# Reading a minibinder's interface with a flavin reductase family protein

The target is a flavin reductase family protein from Betaproteobacteria.

Target sequence: MNFDPKNLPPMEYYQLMIGAIIPRPIAWISTLSSDGITNLAPYSFFTVASVVPPVLAVTHVNPRDQRKEKDTLRNLRETGECVVNIVDQAHAEIMNATCANYPAEVSEFDALGVGQVPSHRVRPPSVAGVPARFECTLRDILSIGGGPQGGHLMLLDVIHIDIRDDTLENGLLLPERVNAVGKLGADDYSTIHERFAYARPVIK

Starting binder sequence: GVGDYSGLTPEERAEKLAELREVLAWQVDQLKAVRRALRKMRAAGNKNEKRRQRNVREARGVIALIRDTRANIQAVKQ

Predicted structure:
Amino acid sequence: MNFDPKNLPPMEYYQLMIGAIIPRPIAWISTLSSDGITNLAPYSFFTVASVVPPVLAVTHVNPRDQRKEKDTLRNLRETGECVVNIVDQAHAEIMNATCANYPAEVSEFDALGVGQVPSHRVRPPSVAGVPARFECTLRDILSIGGGPQGGHLMLLDVIHIDIRDDTLENGLLLPERVNAVGKLGADDYSTIHERFAYARPVIK
Amino acid sequence: GVGDYSGLTPEERAEKLAELREVLAWQVDQLKAVRRALRKMRAAGNKNEKRRQRNVREARGVIALIRDTRANIQAVKQ
Repeated sequence: MNFDPKNLPPMEYYQLMIGAIIPRPIAWISTLSSDGITNLAPYSFFTVASVVPPVLAVTHVNPRDQRKEKDTLRNLRETGECVVNIVDQAHAEIMNATCANYPAEVSEFDALGVGQVPSHRVRPPSVAGVPARFECTLRDILSIGGGPQGGHLMLLDVIHIDIRDDTLENGLLLPERVNAVGKLGADDYSTIHERFAYARPVIK
Repeated sequence: GVGDYSGLTPEERAEKLAELREVLAWQVDQLKAVRRALRKMRAAGNKNEKRRQRNVREARGVIALIRDTRANIQAVKQ
């Protein structure tokens, strides 16, 4: 079937995009408010934007029905720091629980009992026990649209990387030990159960 | 940029105006949030020039978006 977004309601082409662009890696982002209150929320519009310099890209999408930006974006503007925590299967259920709309003065770490550890280079805490954590400073926010369901692309400079030791073999992360969850359409998640490899093709 | 609304029915115009006004309200709220972040930096004596410039860039971008949205609202009204 062929679709023109101009001829569809946003919710309909949104479902096409999130159903086709799968599996999506999840950035479980911890921030700290200027008042010292921690925040933790997941984002599934996440990728590497650059290797040199090391930069992550995460998109915040405005809520459809509430004109209120998420605490993550406010905290990043005001403090310039965050941690991107990689979500494995063991943390998937509690990560999903952090999607709820908590008041700004309520920390998801406290409300849900999410384990935390001090970060090395930034003030927001890291989530304890996750397979990987990227400590970041805010490089930029690029706004697209600006209304309901509009996007804010956050570019995050990576200044520290912490890898859980049991994920490593000979200096490389093993996918089955990372055991990251990916976001699918609707309410679905997946893990990596099957993998296969191809040699990188070379043209002479 | 400003769209072409010459082919809209009166009902379609009303829907477009409501849509654009909601976008404008979001953009104004974003500008307020960026300006609040800049005020908090000044009040705290924060000298992080890189973060200040980042917030200034975001504000300038939002102001441009607001101008475009207001121009589209006027175009729909004609």

Every structure and every change in binding described here is a prediction, not a measurement.

## Around the target's Arg67, Arg77 and Asp140

The first variant pairs D29R with E58D. Binder Asp29, on helix 1, forms a salt bridge with target Arg67. Binder Glu58, on helix 2, pairs with target Arg77 and lies against Ile141. The way I see it, the predictions make this a large loss for binding.

The shorter Asp58 keeps both partners, but Arg29 now rests on target Gln66, and binder Ala25 and Trp26 lose touch with Arg67. Repulsion between the two arginines is a plausible cause, though either swap could contribute. The starting design remains the parent sequence, the best so far and the base for the next variant.

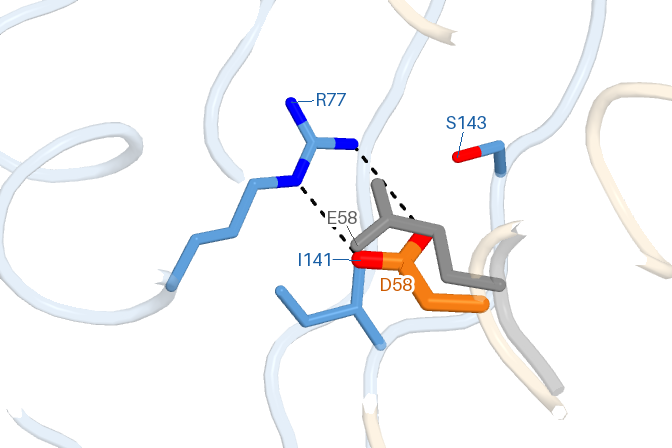
The binder's E58D swap, with the old side chain in gray, the new one in orange, and target Arg77, Ile141 and Ser143 in blue. Here and below, any dashes link polar atoms that lie close in one sampled model; the text goes by what most predictions agree on, which may be fewer bonds.

Next come W26S and R57N. Binder Trp26 nestles among target Asn62, Pro63, Gln66, Arg67, Lys68, Gly147 and Pro148, while binder Arg57 pairs with target Asp140. Where these swaps are made, predicted affinity drops steeply. No reliable bound structure emerges, so I can only infer that losing a broad ring and a charge pair together costs too much.

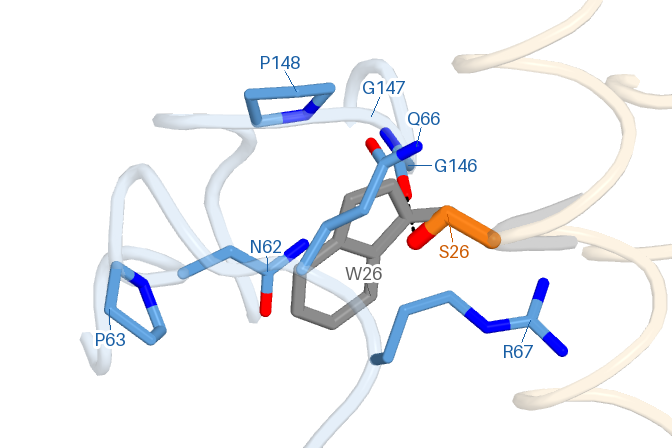
W26S among target residues including Asn62, Gln66, Arg67 and Pro148.

Another variant combines Q27T and R54A. Binder Gln27 hydrogen-bonds to the backbone of target Gly145 and touches Gly146, and binder Arg54 lies along target Leu138, Arg139 and Asp140. With both swaps in, this is likely a better binder than the parent sequence, according to the prediction.

Thr27 keeps the Gly146 contact and Ala54 keeps Leu138. Binder Lys50 gains a hydrogen bond to target Thr137 and a salt bridge to Asp157, and binder Gln30 bonds to target His152. A smaller side chain may let helix 2 settle against the target's strand, though this variant cannot apportion the credit. Both swaps carry forward into the new parent sequence.

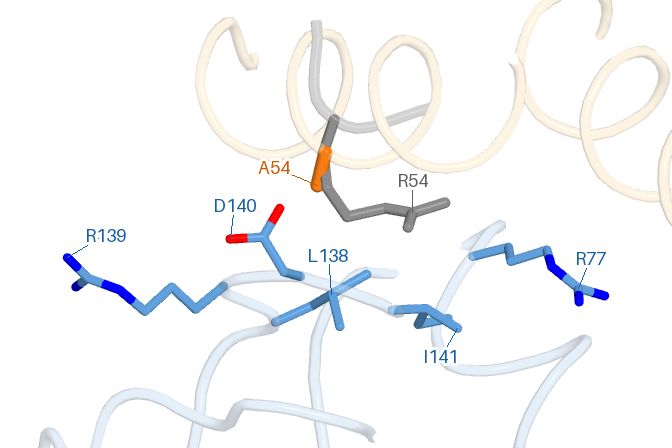
R54A beside target Leu138, Arg139 and Asp140.

A37Y and R57Y put a tyrosine on each helix. Binder Ala37 sits against target Arg77 and Glu78, and binder Arg57 holds target Asp140 and the backbone of Arg139. The model says these swaps greatly weaken the interface, and it cannot place the binder with confidence. A ring may not fit where the alanine sits, and tyrosine cannot replace arginine's charge, but the two effects cannot be separated here.

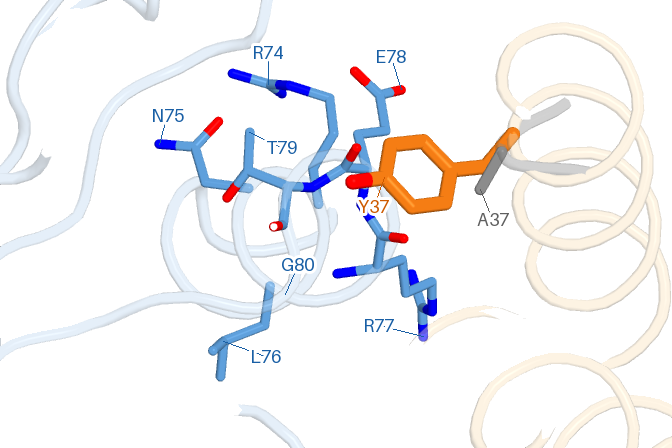
A37Y, overlaid on the parent's pose, near target Arg74, Arg77 and Glu78.

The next pair is W26A and V34Q. Binder Trp26 lies between the target loops carrying Arg67 and Pro148, and binder Val34 leans on target Arg77. The pair is worth a look because it is predicted to impair binding severely. The bound arrangement is too uncertain to read. Both swaps give up nonpolar packing, which may be the cause.

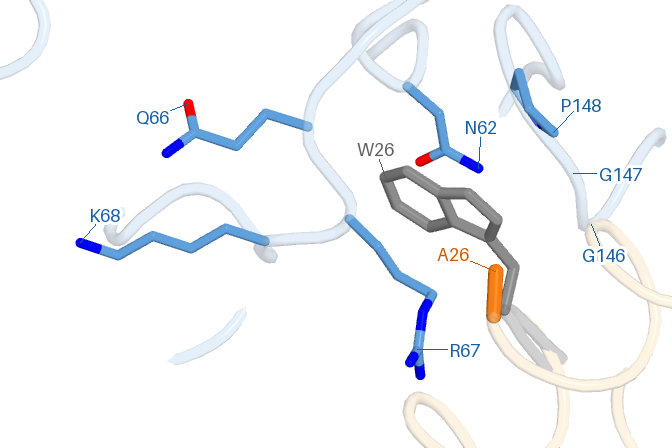
W26A, overlaid on the parent's pose, with target Asn62, Arg67, Gly147 and Pro148.

## The target's glycine loop and the strand at Leu138

Here T27Q is examined, restoring the original glutamine where binder Thr27 touches target Gly146. Predicted binding is essentially unaffected. Gln27 regains its hydrogen bond to the backbone of target Gly145, with no evident benefit. Since this variant differs from the start only by R54A, the earlier gain appears to come from the alanine. The parent sequence keeps Thr27.

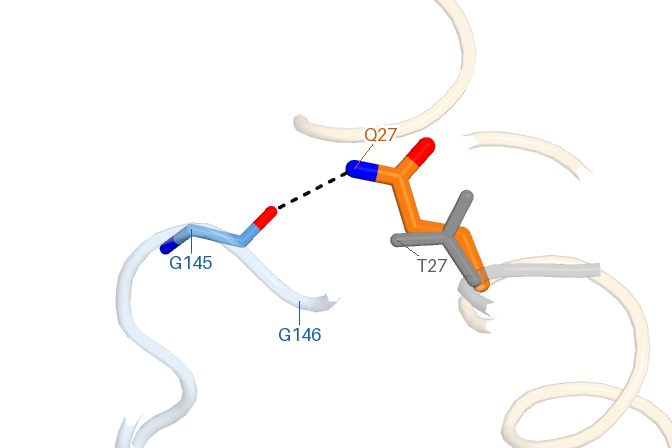
T27Q next to target Gly145 and Gly146.

A54L enlarges binder Ala54, whose methyl group rests on target Leu138. As I read the prediction, this is a loss for binding. Leu54 reaches target Arg139 as well, but binder Lys50 loses its links to target Thr137 and Asp157. The extra bulk probably shifts this end of helix 2, adding contact locally at a neighbor's expense.

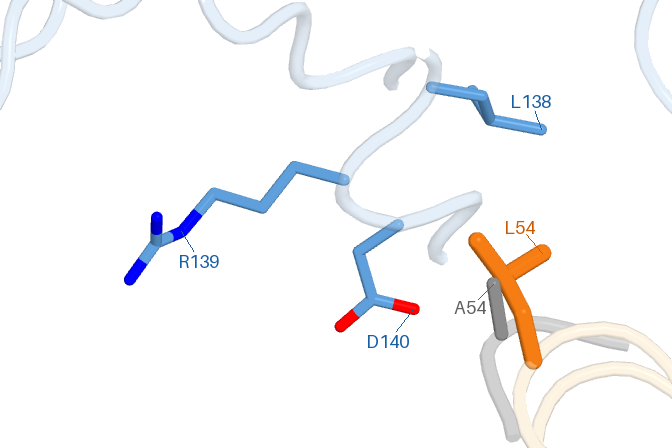
A54L against target Leu138, Arg139 and Asp140.

E22H and A54E arrive together. Binder Glu22 touches target Pro148, and Ala54 again starts on target Leu138. With these swaps made, computed affinity falls sharply.

His22 still meets Pro148, whereas Glu54 trades Leu138 for target Arg139 without forming a salt bridge. Binder Lys50 also loses its bond to target Thr137. That fits a preference for a small residue at position 54, although the histidine may share the blame.

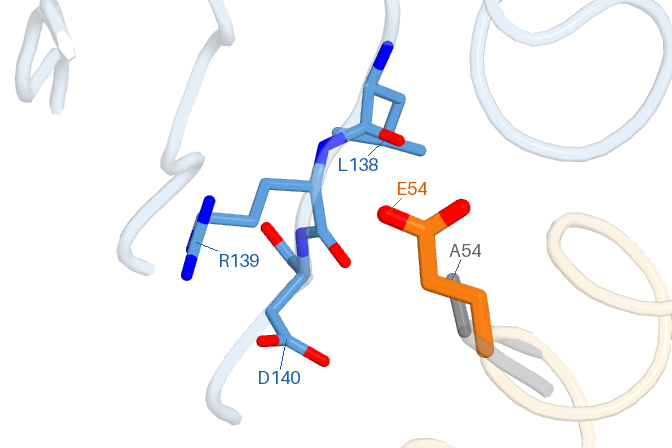
A54E alongside target Leu138, Arg139 and Asp140.

E22Q removes the charge from binder Glu22, beside target Pro148. The modelled result is a binder likely on par with the parent sequence. Gln22 stays against the proline, while binder Trp26 exchanges target Pro63 for Asp65. This contact seems not to need a negative charge, and the swap is not kept.

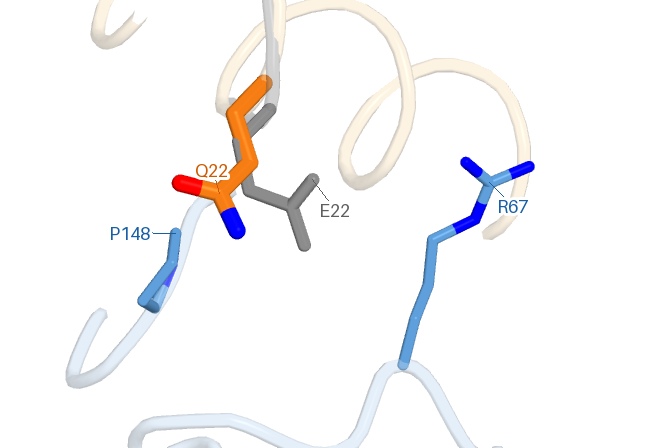
E22Q with target Arg67 and Pro148.

## The target helix at Arg77 and Glu78

N55W replaces binder Asn55, which hydrogen-bonds to the backbone of target Arg77. The model says the swap leaves the interface far weaker, and it offers no trustworthy pose. A compact amide suits a close approach to the target's backbone, so tryptophan probably both breaks the bond and crowds the site.

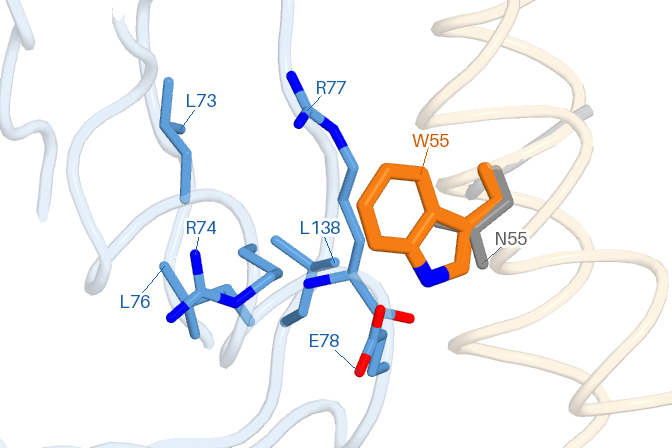
N55W, overlaid on the parent's pose, near target Leu76, Arg77, Glu78 and Leu138.

R36Y changes binder Arg36, which only grazes target Glu78. It deserves a look because it doesn't move predicted binding. Tyr36 makes equally faint contact, suggesting that this peripheral position has room for a ring. Arg36 stays in the parent sequence.

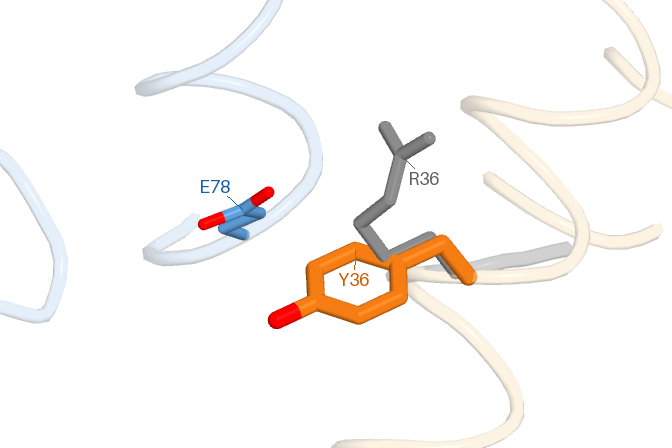
R36Y near target Glu78.

## The target loop at Arg67

W26A now appears alone, removing the binder ring that spans target Asn62, Pro63, Gln66, Arg67, Gly147 and Pro148. Examined this way, it diminishes predicted binding.

Ala26 scarcely reaches target Gly146 and Gly147, and binder Asp29 loses its salt bridge to target Arg67. The ring thus seems both to fill the space between the loops and to support a nearby charge pair. The loss is smaller than when V34Q accompanies it, which suggests that the glutamine does harm of its own.

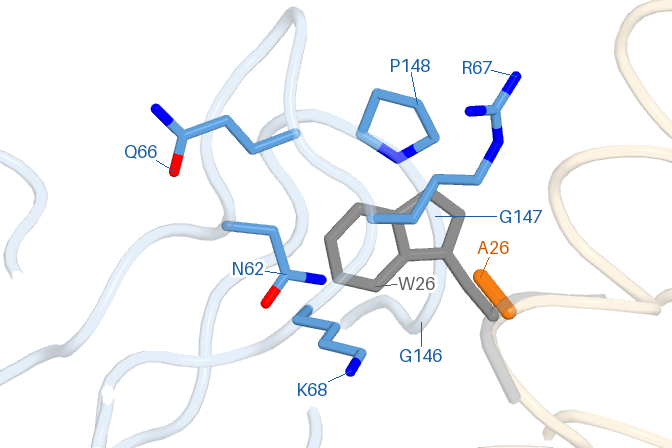
W26A amid target Asn62, Gln66, Arg67, Gly147 and Pro148.

A25Q lengthens binder Ala25, which touches target Arg67. To my eye, the prediction makes this a non-event for binding. Gln25 keeps the same contact, perhaps because its extra length can point toward solvent. The parent sequence is unchanged.

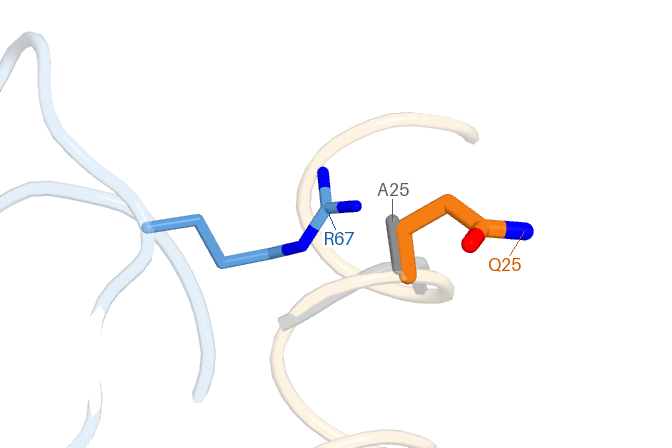
A25Q beside target Arg67.

## Between the target's Arg77 and its strands

V34D puts an acid in place of binder Val34, which presses against target Arg77. Where this swap is made, predicted affinity plunges.

Asp34 does form a salt bridge with Arg77, but binder Glu58 no longer packs against that arginine. A likely explanation is that stripping water from a carboxylate in this snug spot costs more than the bridge repays. A need for nonpolar contact would also fit the result with V34Q.

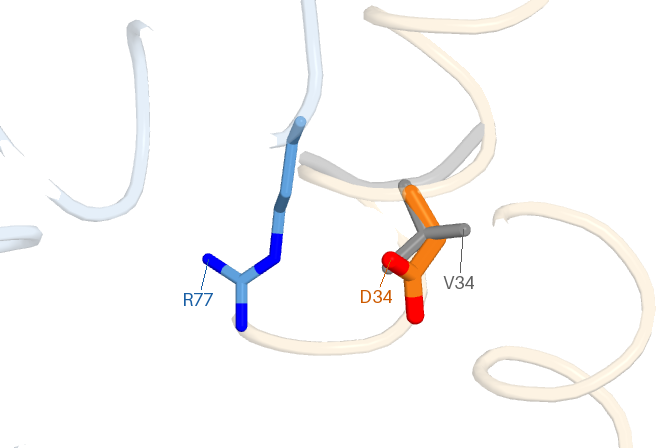
V34D facing target Arg77.

A54I and L65F add bulk along helix 2, where binder Ala54 meets target Leu138 and binder Leu65 meets target Ser143. With both in place, the model expects a poorer binder than the parent sequence.

Ile54 spreads across target Leu138, Arg139 and Asp140, and Phe65 moves to target Gly146. Binder Lys50 and Arg57 lose their hydrogen bonds to target Thr137 and the Arg139 backbone, respectively. Neither swap is isolated, but the Lys50 bond is missing with every larger residue tried at position 54.

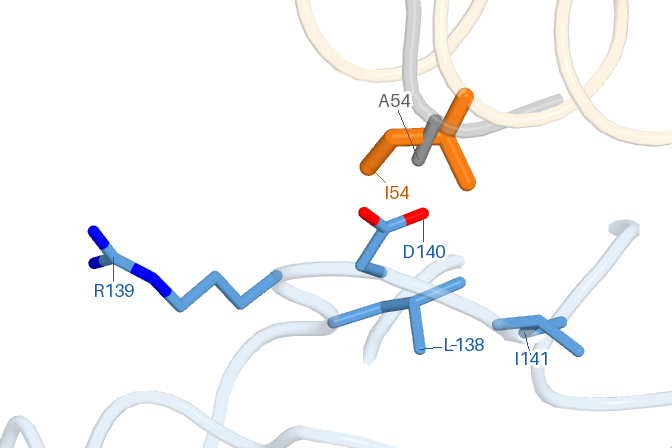
A54I along target Leu138, Arg139, Asp140 and Ile141.

Q30D shortens binder Gln30 and gives it a negative charge. The glutamine hydrogen-bonds to target Ser143 and His152. The model says this swap strengthens the interface.

Asp30 gives up Ser143, keeps the bond to His152 while packing against it, and forms a salt bridge with target Arg77. Binder Ala33 also meets Arg77, and binder Arg36 pairs with target Glu78. Position 30 already sits in polar surroundings, which may be why an acid can engage the arginine profitably from here but not from position 34. The swap is carried forward.

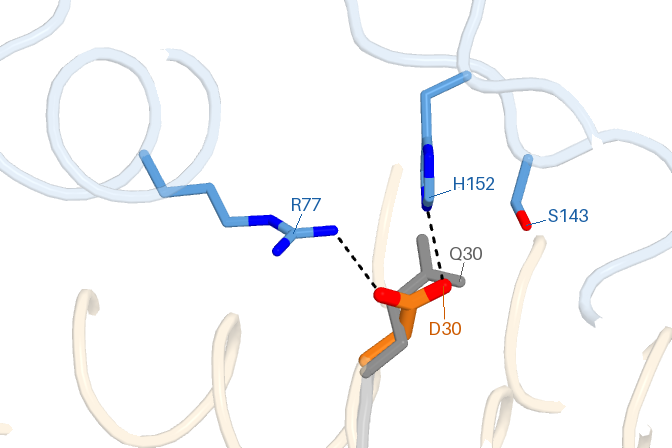
Q30D with target Arg77, Ser143 and His152.

## The whole interface

The best design in the series carries Q27T, Q30D and R54A. It is predicted to bind far better than the start, with a confidently modelled interface.

Final binder sequence: GVGDYSGLTPEERAEKLAELREVLAWTVDDLKAVRRALRKMRAAGNKNEKRRQANVREARGVIALIRDTRANIQAVKQ

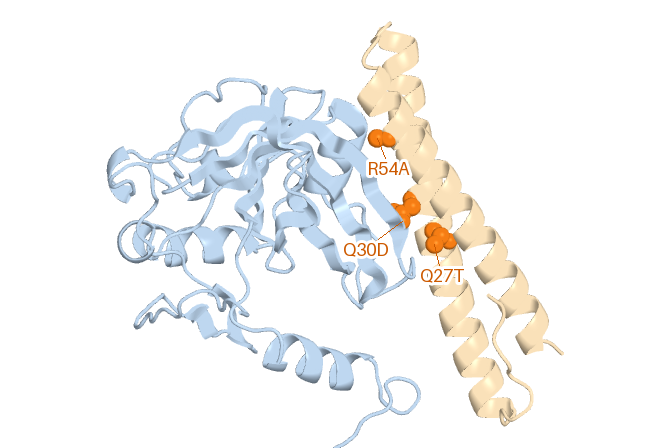
The final complex, with the target in pale blue, the binder in pale orange, and the side chains changed by Q27T, Q30D and R54A as orange spheres.

## What this target wants from a binder

On binder helix 1, the predictions favor a large aromatic, Trp26, between the target's loops, with Asp29 nearby to pair with target Arg67. Around target Arg77, they favor an acid at binder position 30 and a compact nonpolar side chain at 34.

On binder helix 2, they favor alanine at 54, which appears to let Lys50 reach the target, and the small, hydrogen-bonding Asn55. Binder Ala37, Arg57 and Glu58 also look worth keeping, although they, like Asp29, are changed only in paired swaps. Binder positions 22, 25, 27 and 36 tolerate the single swaps tried.

The predictions argue against stripping the ring from binder position 26, adding bulk at 54 or 55, and placing an acid at 34, even though it makes a salt bridge there.